# Editing a nanobody against a Nocardia HEAT repeat protein

The target, a HEAT repeat domain-containing protein from Nocardia: MERNRIREGLNSREWEVRCTAARALGTLLPDREALSDLTALLHDEDTAVQQESAESLSRHGGRAGLAIVLTELGRRAEDSDADYIAYRLRDLQIFEQVPIPCTAREMKAELTVEARAGLDQLEDLFDVDFTA

The starting nanobody: QVQLVESGGGLVQPGGSLRLSCAASGSISSLRFMGWYRQAPGEQRESVASMVGEDPTSYADSVKGRFTISRDNAKNTVALQMNSLKPEDTAVYYCHAYSRVRGVGTNYWGQGTQVTVSS

Modelled complex:
């Protein structure tokens, strides 16, 4: 029942409804289907939906969720729309005390080349806020 | 080539208000990611408010309900309206912008403006 409502929201034409679905998927993590759906939403046509998916993955997806978001940042280094994802992660660290840099450093040896590139970009772009 | 210039700081009594303004000039044609930071003596710099385009994205808990970030896109300026000021708001306030050109992202900082809240 709850999953059917979320599924309907994911198919909405309205970005606000898809954002709500992205947040709801976060509450289902570490569920495998929810993780897959959130990964797809990182490519949503609306950057607000991408930001909400990144937030759900970072807050509730553990190491796997954060690795997915970092991989996306690494793959999209030339895509300025990915900066919305990076900025959401910055806001989570700074304003919501989500320990993104700490978690990423703990798992650094396990990151793929792309995810490590994403972490490097995030640290380069926003490091003054993360380490100070 | 990009300059951020803050203005509006000063000395104010507790409960007072100030309005900070930040103007962007130079070679940047559009600044999407802007915000305000502050640094009190002996403390680390902290983010106060941030916005993307015309939409505020976050406020520090300590300023919610008292501070409002806003933007005038026509002038590439961002403002911070600071109401109900407290002594703990005393700090140097910095304008921040982030811009990405051809895959290269750069953080820009102003020189800062002093806000002092004292009786």
């Amino acid at each position: 029942m709850e999953r059917n409502r979320i599924r309907e929201g994911l198919n909405s034409r309205e970005w606000e409804v898809r954002c709500t679905a992205a947040r709801a998927l976060g509450t289902l993590l570490p569920d495998r289907e929810a993780l897959s759906d959130l990964t797809a939403l990182l490519h949503d046509e609306d950057t607000a939906v991408q930001q909400e998916s990144a937030e759900s993955l970072s807050r509730h997806g553990g190491r796997a969720g954060l690795a997915i978001v970092l991989t996306e940042l690494g793959r999209r280094a030339e895509d300025s729309d990915a900066d919305y994802i990076a900025y959401r992660l910055r806001d989570l660290q700074i304003f919501e005390q989500v320990p993104i840099p700490c978690t990423a450093r703990e798992m650094k040896a396990e990151l793929t080349v792309e995810a490590r590139a994403g972490l490097d970009q995030l640290e380069d772009l926003f490091d003054v806020d993360f380490t100070a | 080539q990009v300059q951020l210039v803050e203005s509006g700081g000063g000395l104010v009594q507790p409960g007072g208000s100030l309005r900070l303004s930040c103007a962007a000039s130079g070679s940047i044609s559009s600044l999407r990611f802007m915000g305000w930071y502050r640094q009190a003596p002996g403390e680390q710099r902290e983010s106060v408010a941030s916005m993307v385009g015309e939409d505020p994205t976050s406020y520090a808990d300590s300023v919610k309900g008292r501070f409002t970030i806003s933007r005038d896109n026509a002038k590439n300026t961002v403002a911070l309206q600071m109401n109900s000021l407290k002594p703990e708001d005393t700090a140097v306030y910095y304008c921040h912008a982030y811009s990405r050109v051809r895959g290269v992202g750069t953080n820009y900082w102003g020189q800062g403006t002093q806000v002092t809240v004292s009786s």

The site is mostly helical and mixes aromatic with charged residues. Binder Arg32 and Phe33 in CDR1 meet target Asp81, Tyr84 and Tyr87. CDR2 reaches target Asp91 and Phe95, while CDR3 contacts target Asp83 and Leu125.

All structures and binding changes here are computed predictions, not measurements. Numbering runs sequentially along each chain, not by an antibody scheme. Each variant edits the incumbent, the best binder so far.

## Y59E/N107D

Binder Tyr59 grazes target Phe95, and Asn107 grazes target Asp124 and Leu125. The variant is predicted to associate less readily than the incumbent. No reliable pose emerges, but added negative charge may suit this acidic surface poorly.

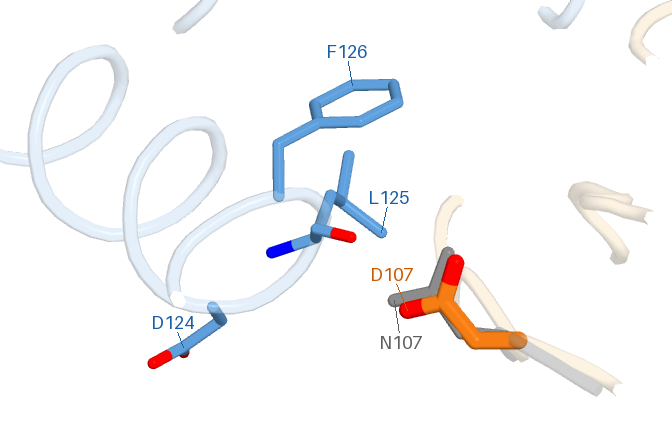
N107D overlaid on the incumbent's pose, with the old side chain gray, the new one orange, and target Asp124, Leu125 and Phe126 blue. These views use one predicted model apiece and draw its polar contacts as dashes; some don't hold up in repeat predictions, and the text doesn't count them.

## R32G/Y98D

Binder Arg32 forms a salt bridge with target Asp81 and a hydrogen bond to Tyr84, while Tyr98 in CDR3 rests against target Leu125. When both edits are introduced, the modelled complex is weaker. Its geometry is uncertain, though losing a charge pair and an aromatic contact could explain the decline.

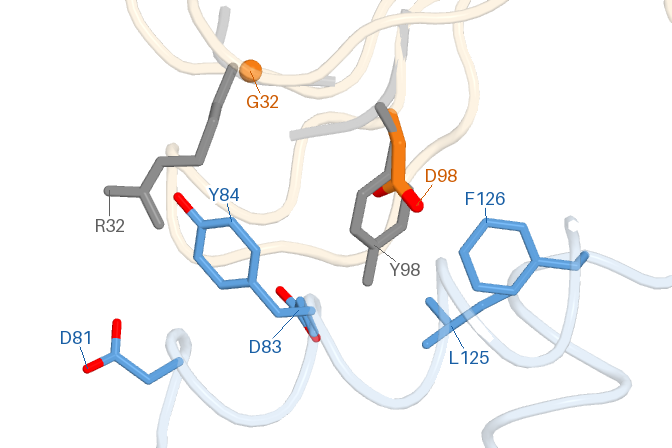
R32G/Y98D overlaid on the incumbent's pose, near target Asp81, Tyr84 and Leu125.

## M51V/S58Y

In CDR2, Met51 has no lasting contact, while Ser58 hydrogen-bonds to target Asp91 and lies against Phe95. For predicted binding, the pair is detrimental. The variant cannot be placed confidently; tyrosine may be too bulky for the serine's niche.

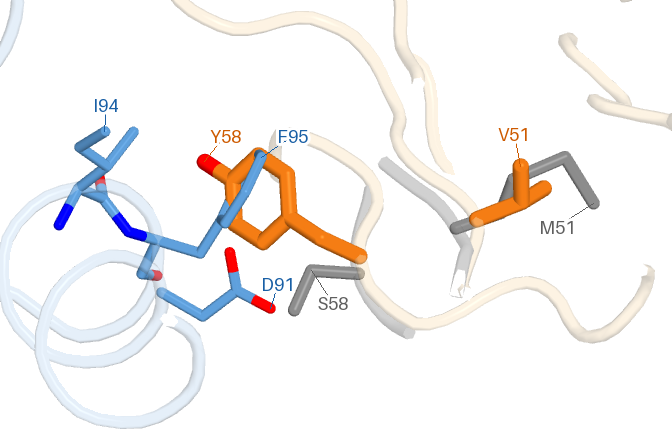
M51V/S58Y overlaid on the incumbent's pose, near target Asp91, Ile94 and Phe95.

## S50R/S58F

Ser50 in CDR2 lightly touches target Arg90 and Asp91, the latter also being binder Ser58's partner. This variant is expected to associate less readily than the incumbent. No dependable pose results. Both replacements could crowd the helix, and arginine might repel target Arg90.

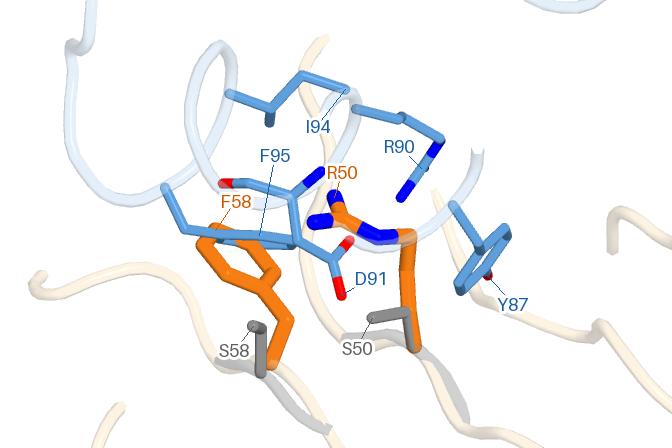
S50R/S58F overlaid on the incumbent's pose, near target Arg90, Asp91 and Phe95.

## Y98H

Binder Tyr98 offers only packing against target Leu125. With histidine introduced, the predicted complex is tighter, and this variant becomes the incumbent.

His98 keeps that packing and adds a hydrogen bond to target Tyr87, while binder Arg32 gains one to target Ser80. The smaller ring probably puts a polar nitrogen where the target can use it.

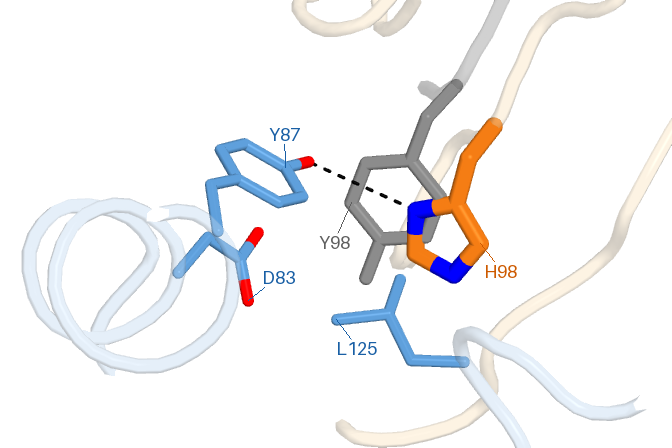
Y98H beside target Asp83, Tyr87 and Leu125.

## N107K

Asn107 in CDR3 now hydrogen-bonds to the backbone of target Asp124. As far as computed binding goes, lysine is detrimental.

Lys107 keeps that bond and adds a salt bridge to target Asp127. Elsewhere, binder Ser50 gains a hydrogen bond to target Arg90, and binder Arg32 loses its bond to target Ser80. These contacts do not clearly explain the decline.

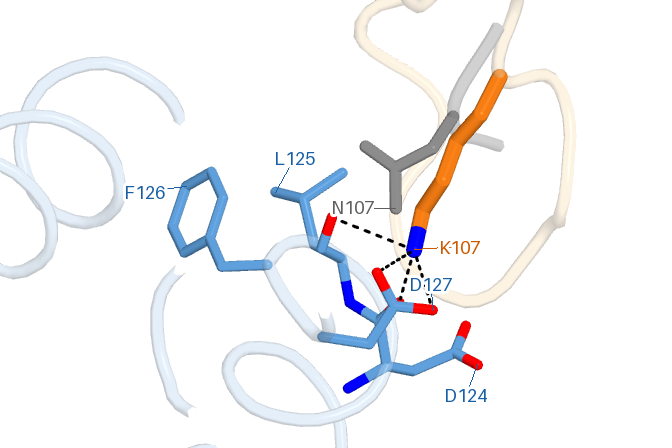
N107K beside target Asp124 and Asp127.

## S58L/R102K

Binder Ser58 sits against target Asp91 and Phe95, and Arg102 in CDR3 brushes target Glu78. The variant is predicted to associate less readily than the incumbent. Its pose is unresolved, but leucine cannot supply serine's side-chain hydrogen bond, a plausible cost.

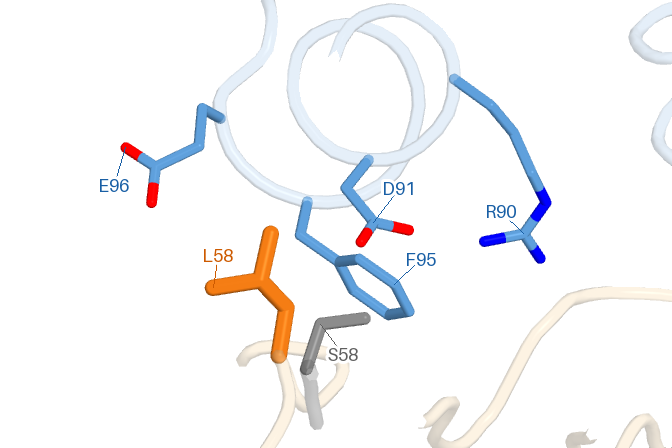
S58L beside target Asp91, Phe95 and Glu96.

## F33Y/V104K

Binder Phe33 nestles against target Tyr87, Arg90 and Phe126, while Val104 in CDR3 has no stable partner. With both edits, the modelled complex is much tighter, and both are carried forward.

Tyr33 hydrogen-bonds to target Arg90 and Asp91, and Lys104 forms a salt bridge with target Asp124. The pose shifts: binder Lys64 pairs with target Glu96, while framework Tyr37 and Ser47 each lose a hydrogen bond. The hydroxyl and the positive charge both seem well matched to their surroundings, but their shares cannot be separated.

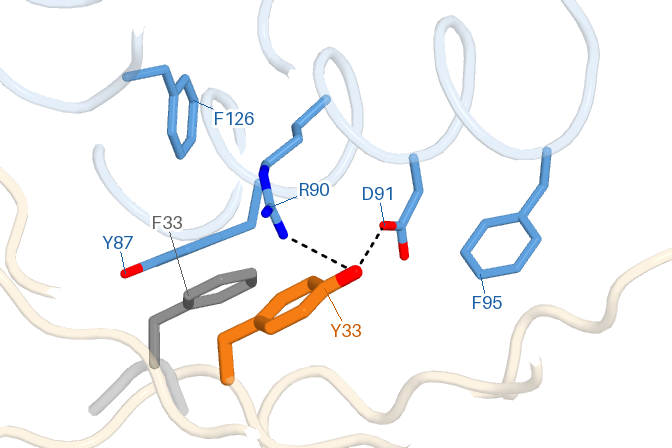
F33Y beside target Tyr87, Arg90 and Asp91.

## P56R/R102K

Neither Pro56 in CDR2 nor Arg102 in CDR3 touches the target consistently. For predicted binding, the pair is beneficial, and this variant becomes the incumbent.

Arg56 lies against target Gln51 and forms salt bridges with Glu52 and Glu55, which probably outweigh repulsion from nearby target Arg23 and Arg88. Binder Ser58 gains a hydrogen bond to target Arg88. Lys102 finds no partner, so the contacts point to Arg56, though it is not tested alone.

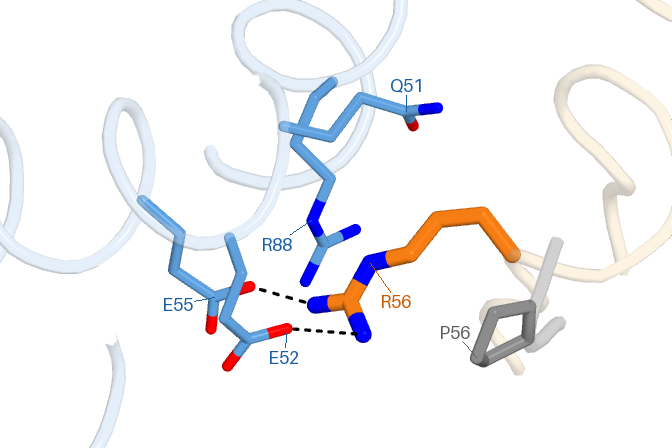
P56R beside target Gln51, Glu52, Glu55 and Arg88.

## H98F

Binder His98 sits among target Tyr87, Leu125 and Phe126, hydrogen-bonding to Tyr87 and the Leu125 backbone. The variant is predicted to associate far less readily than the incumbent.

Phe98 still touches target Tyr87 and Leu125 but makes none of those bonds, and contacts gained elsewhere do not compensate. This position apparently needs polar interactions as well as a ring.

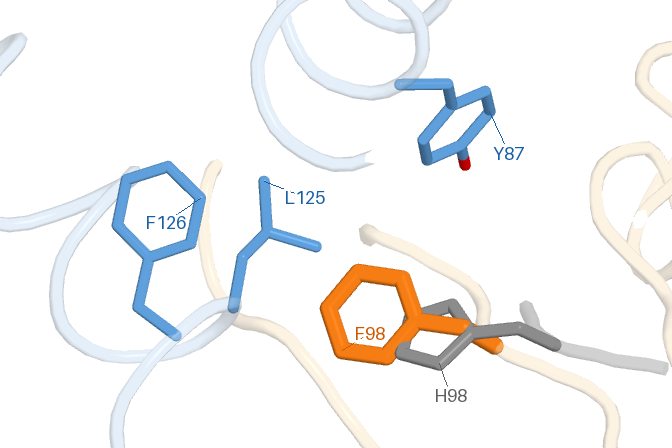
H98F beside target Tyr87, Leu125 and Phe126.

## R56L/S99T

Binder Arg56 pairs with target Glu52 and Glu55, while Ser99 in CDR3 skims target Tyr87. When both are replaced, the computed complex is weaker. Leu56 rests against target Gln51 and Arg88, and Thr99 stays peripheral, so the lost salt bridges are the likelier cause.

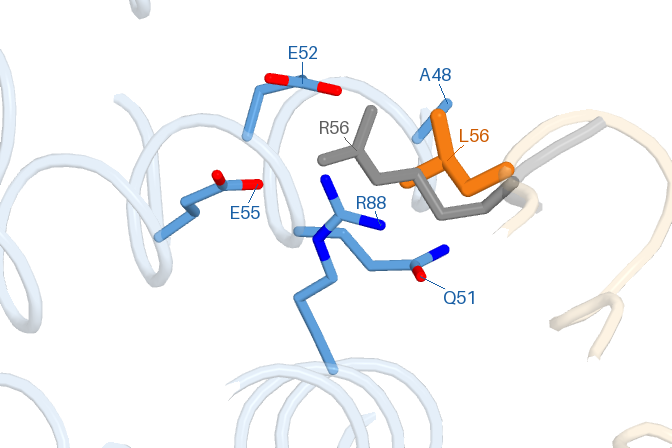
R56L beside target Gln51, Glu52, Glu55 and Arg88.

## S50Y

Binder Ser50 now hydrogen-bonds to target Asp91 and touches Phe95. As far as predicted binding goes, tyrosine is strongly detrimental. No trustworthy pose remains, suggesting that a large ring has no room against this helix.

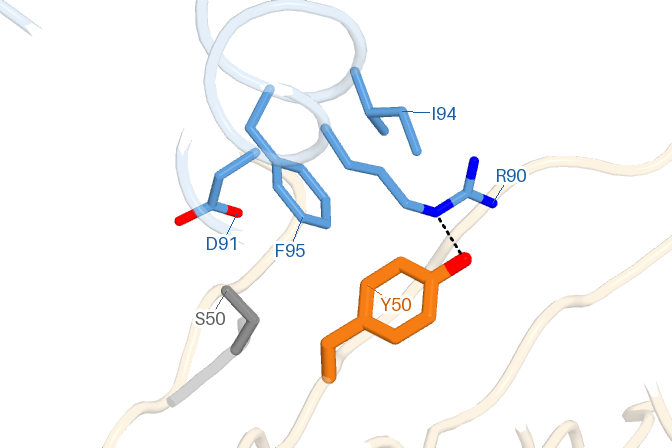
S50Y beside target Arg90, Asp91, Ile94 and Phe95.

## S50W/R100Y

Binder Ser50 bonds to target Asp91, while Arg100 in CDR3 forms a salt bridge with target Asp83 and touches Leu125. The variant is expected to associate far less readily than the incumbent. Its placement is uncertain. Bulk at position 50 could suffice as an explanation, leaving the cost of losing Arg100 unknown.

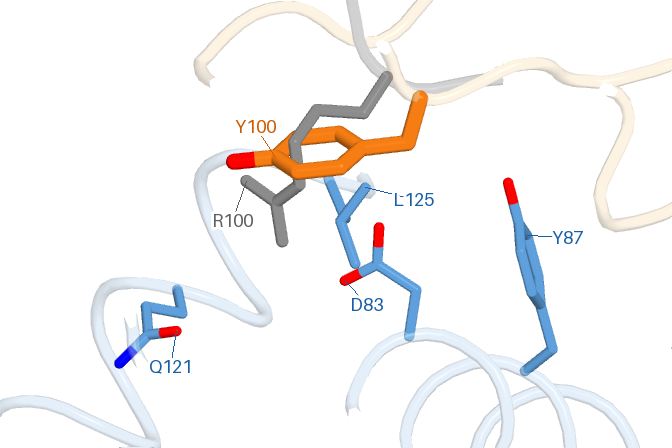
R100Y overlaid on the incumbent's pose, near target Asp83, Tyr87 and Leu125.

## Y33V/S58Q

Binder Tyr33 hydrogen-bonds to target Arg90 and Asp91, and binder Ser58 to target Arg88. With these edits introduced, the predicted complex is weaker.

Val33 and Gln58 keep some packing but lose those bonds, and binder Arg32 loses its salt bridge to target Asp81. The thinner polar network probably accounts for the result.

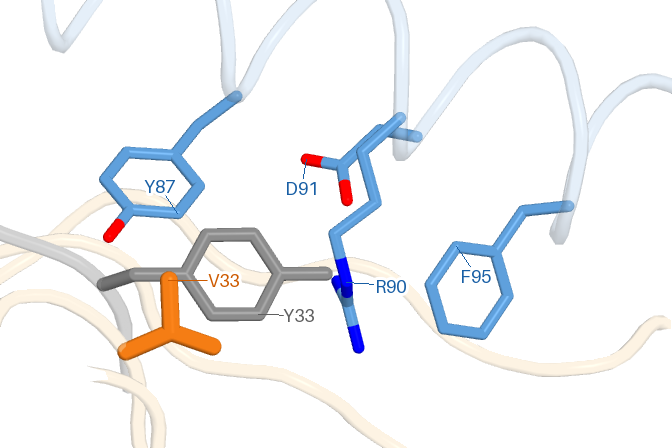
Y33V beside target Tyr87, Arg90 and Asp91.

## R56Y/S58R

Binder Arg56 engages target Glu52 and Glu55, while Ser58 bonds to target Arg88. For modelled binding, the pair is detrimental.

Tyr56 hydrogen-bonds to target Arg88. Arg58 forms salt bridges with target Glu55 and Glu96 but approaches target Arg59 and Arg88, and binder Lys64 loses its pairing with Glu96. The relocated charge seems to compete for a partner already in use.

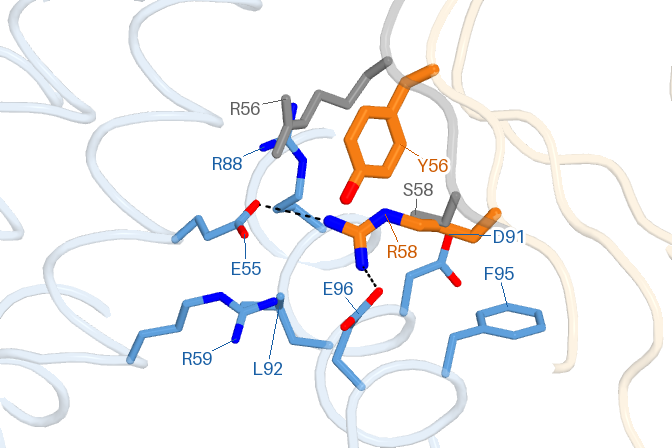
R56Y/S58R beside target Glu55, Arg59, Arg88 and Glu96.

## Y59F/S99N

Binder Tyr59 and Ser99 make glancing contact with target Phe95 and Tyr87, respectively. The variant is predicted to associate about as readily as the incumbent, which is retained. Both new residues remain marginal to the interface, probably explaining the tolerance.

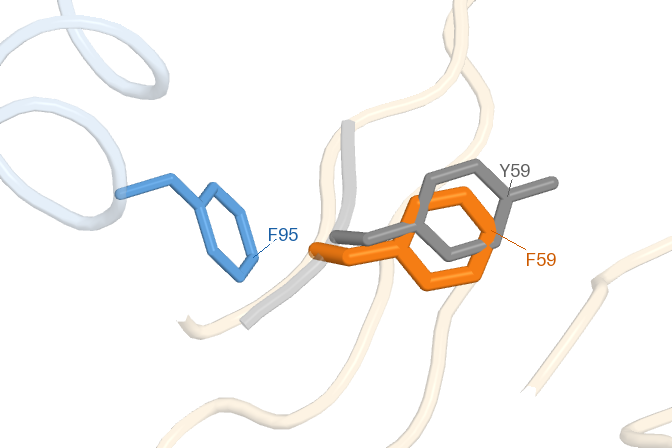
Y59F beside target Phe95.

## F33Y/P56R/Y98H/R102K/V104K

The best design overall, predicted to bind far better than the start: QVQLVESGGGLVQPGGSLRLSCAASGSISSLRYMGWYRQAPGEQRESVASMVGEDRTSYADSVKGRFTISRDNAKNTVALQMNSLKPEDTAVYYCHAHSRVKGKGTNYWGQGTQVTVSS

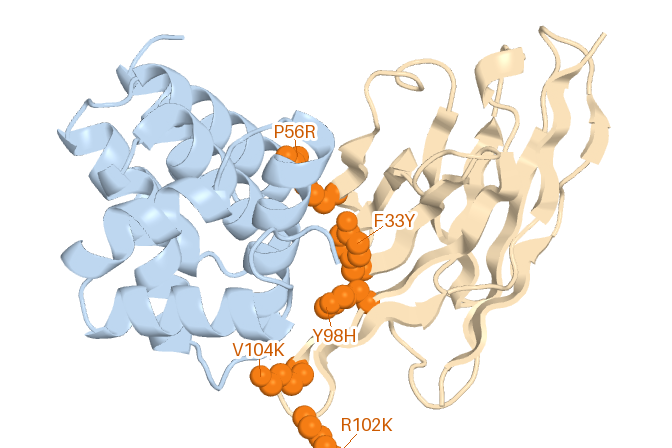
The final complex, with the target pale blue, the binder pale orange and the side chains that differ from the start as orange spheres.

## What this target wants

The predictions favor rings that both pack and hydrogen-bond at the centre of the site: binder Tyr33 against target Tyr87, Arg90 and Asp91, and binder His98 between target Tyr87 and Leu125. Around them, they favor positive side chains facing acidic ones. Binder Arg32 meets target Asp81, Arg56 meets Glu52 and Glu55, Lys64 meets Glu96, Arg100 meets Asp83, and Lys104 meets Asp124.

Small, polar serines are preferred at binder positions 50 and 58, beside target Asp91 and Phe95, although the evidence for 58 comes entirely from paired edits. The predictions argue against bulk there, a nonpolar ring at 98 and, more tentatively, added acidic residues. Positive charge needs the right location too: lysine at 107 gains a salt bridge yet lowers predicted binding.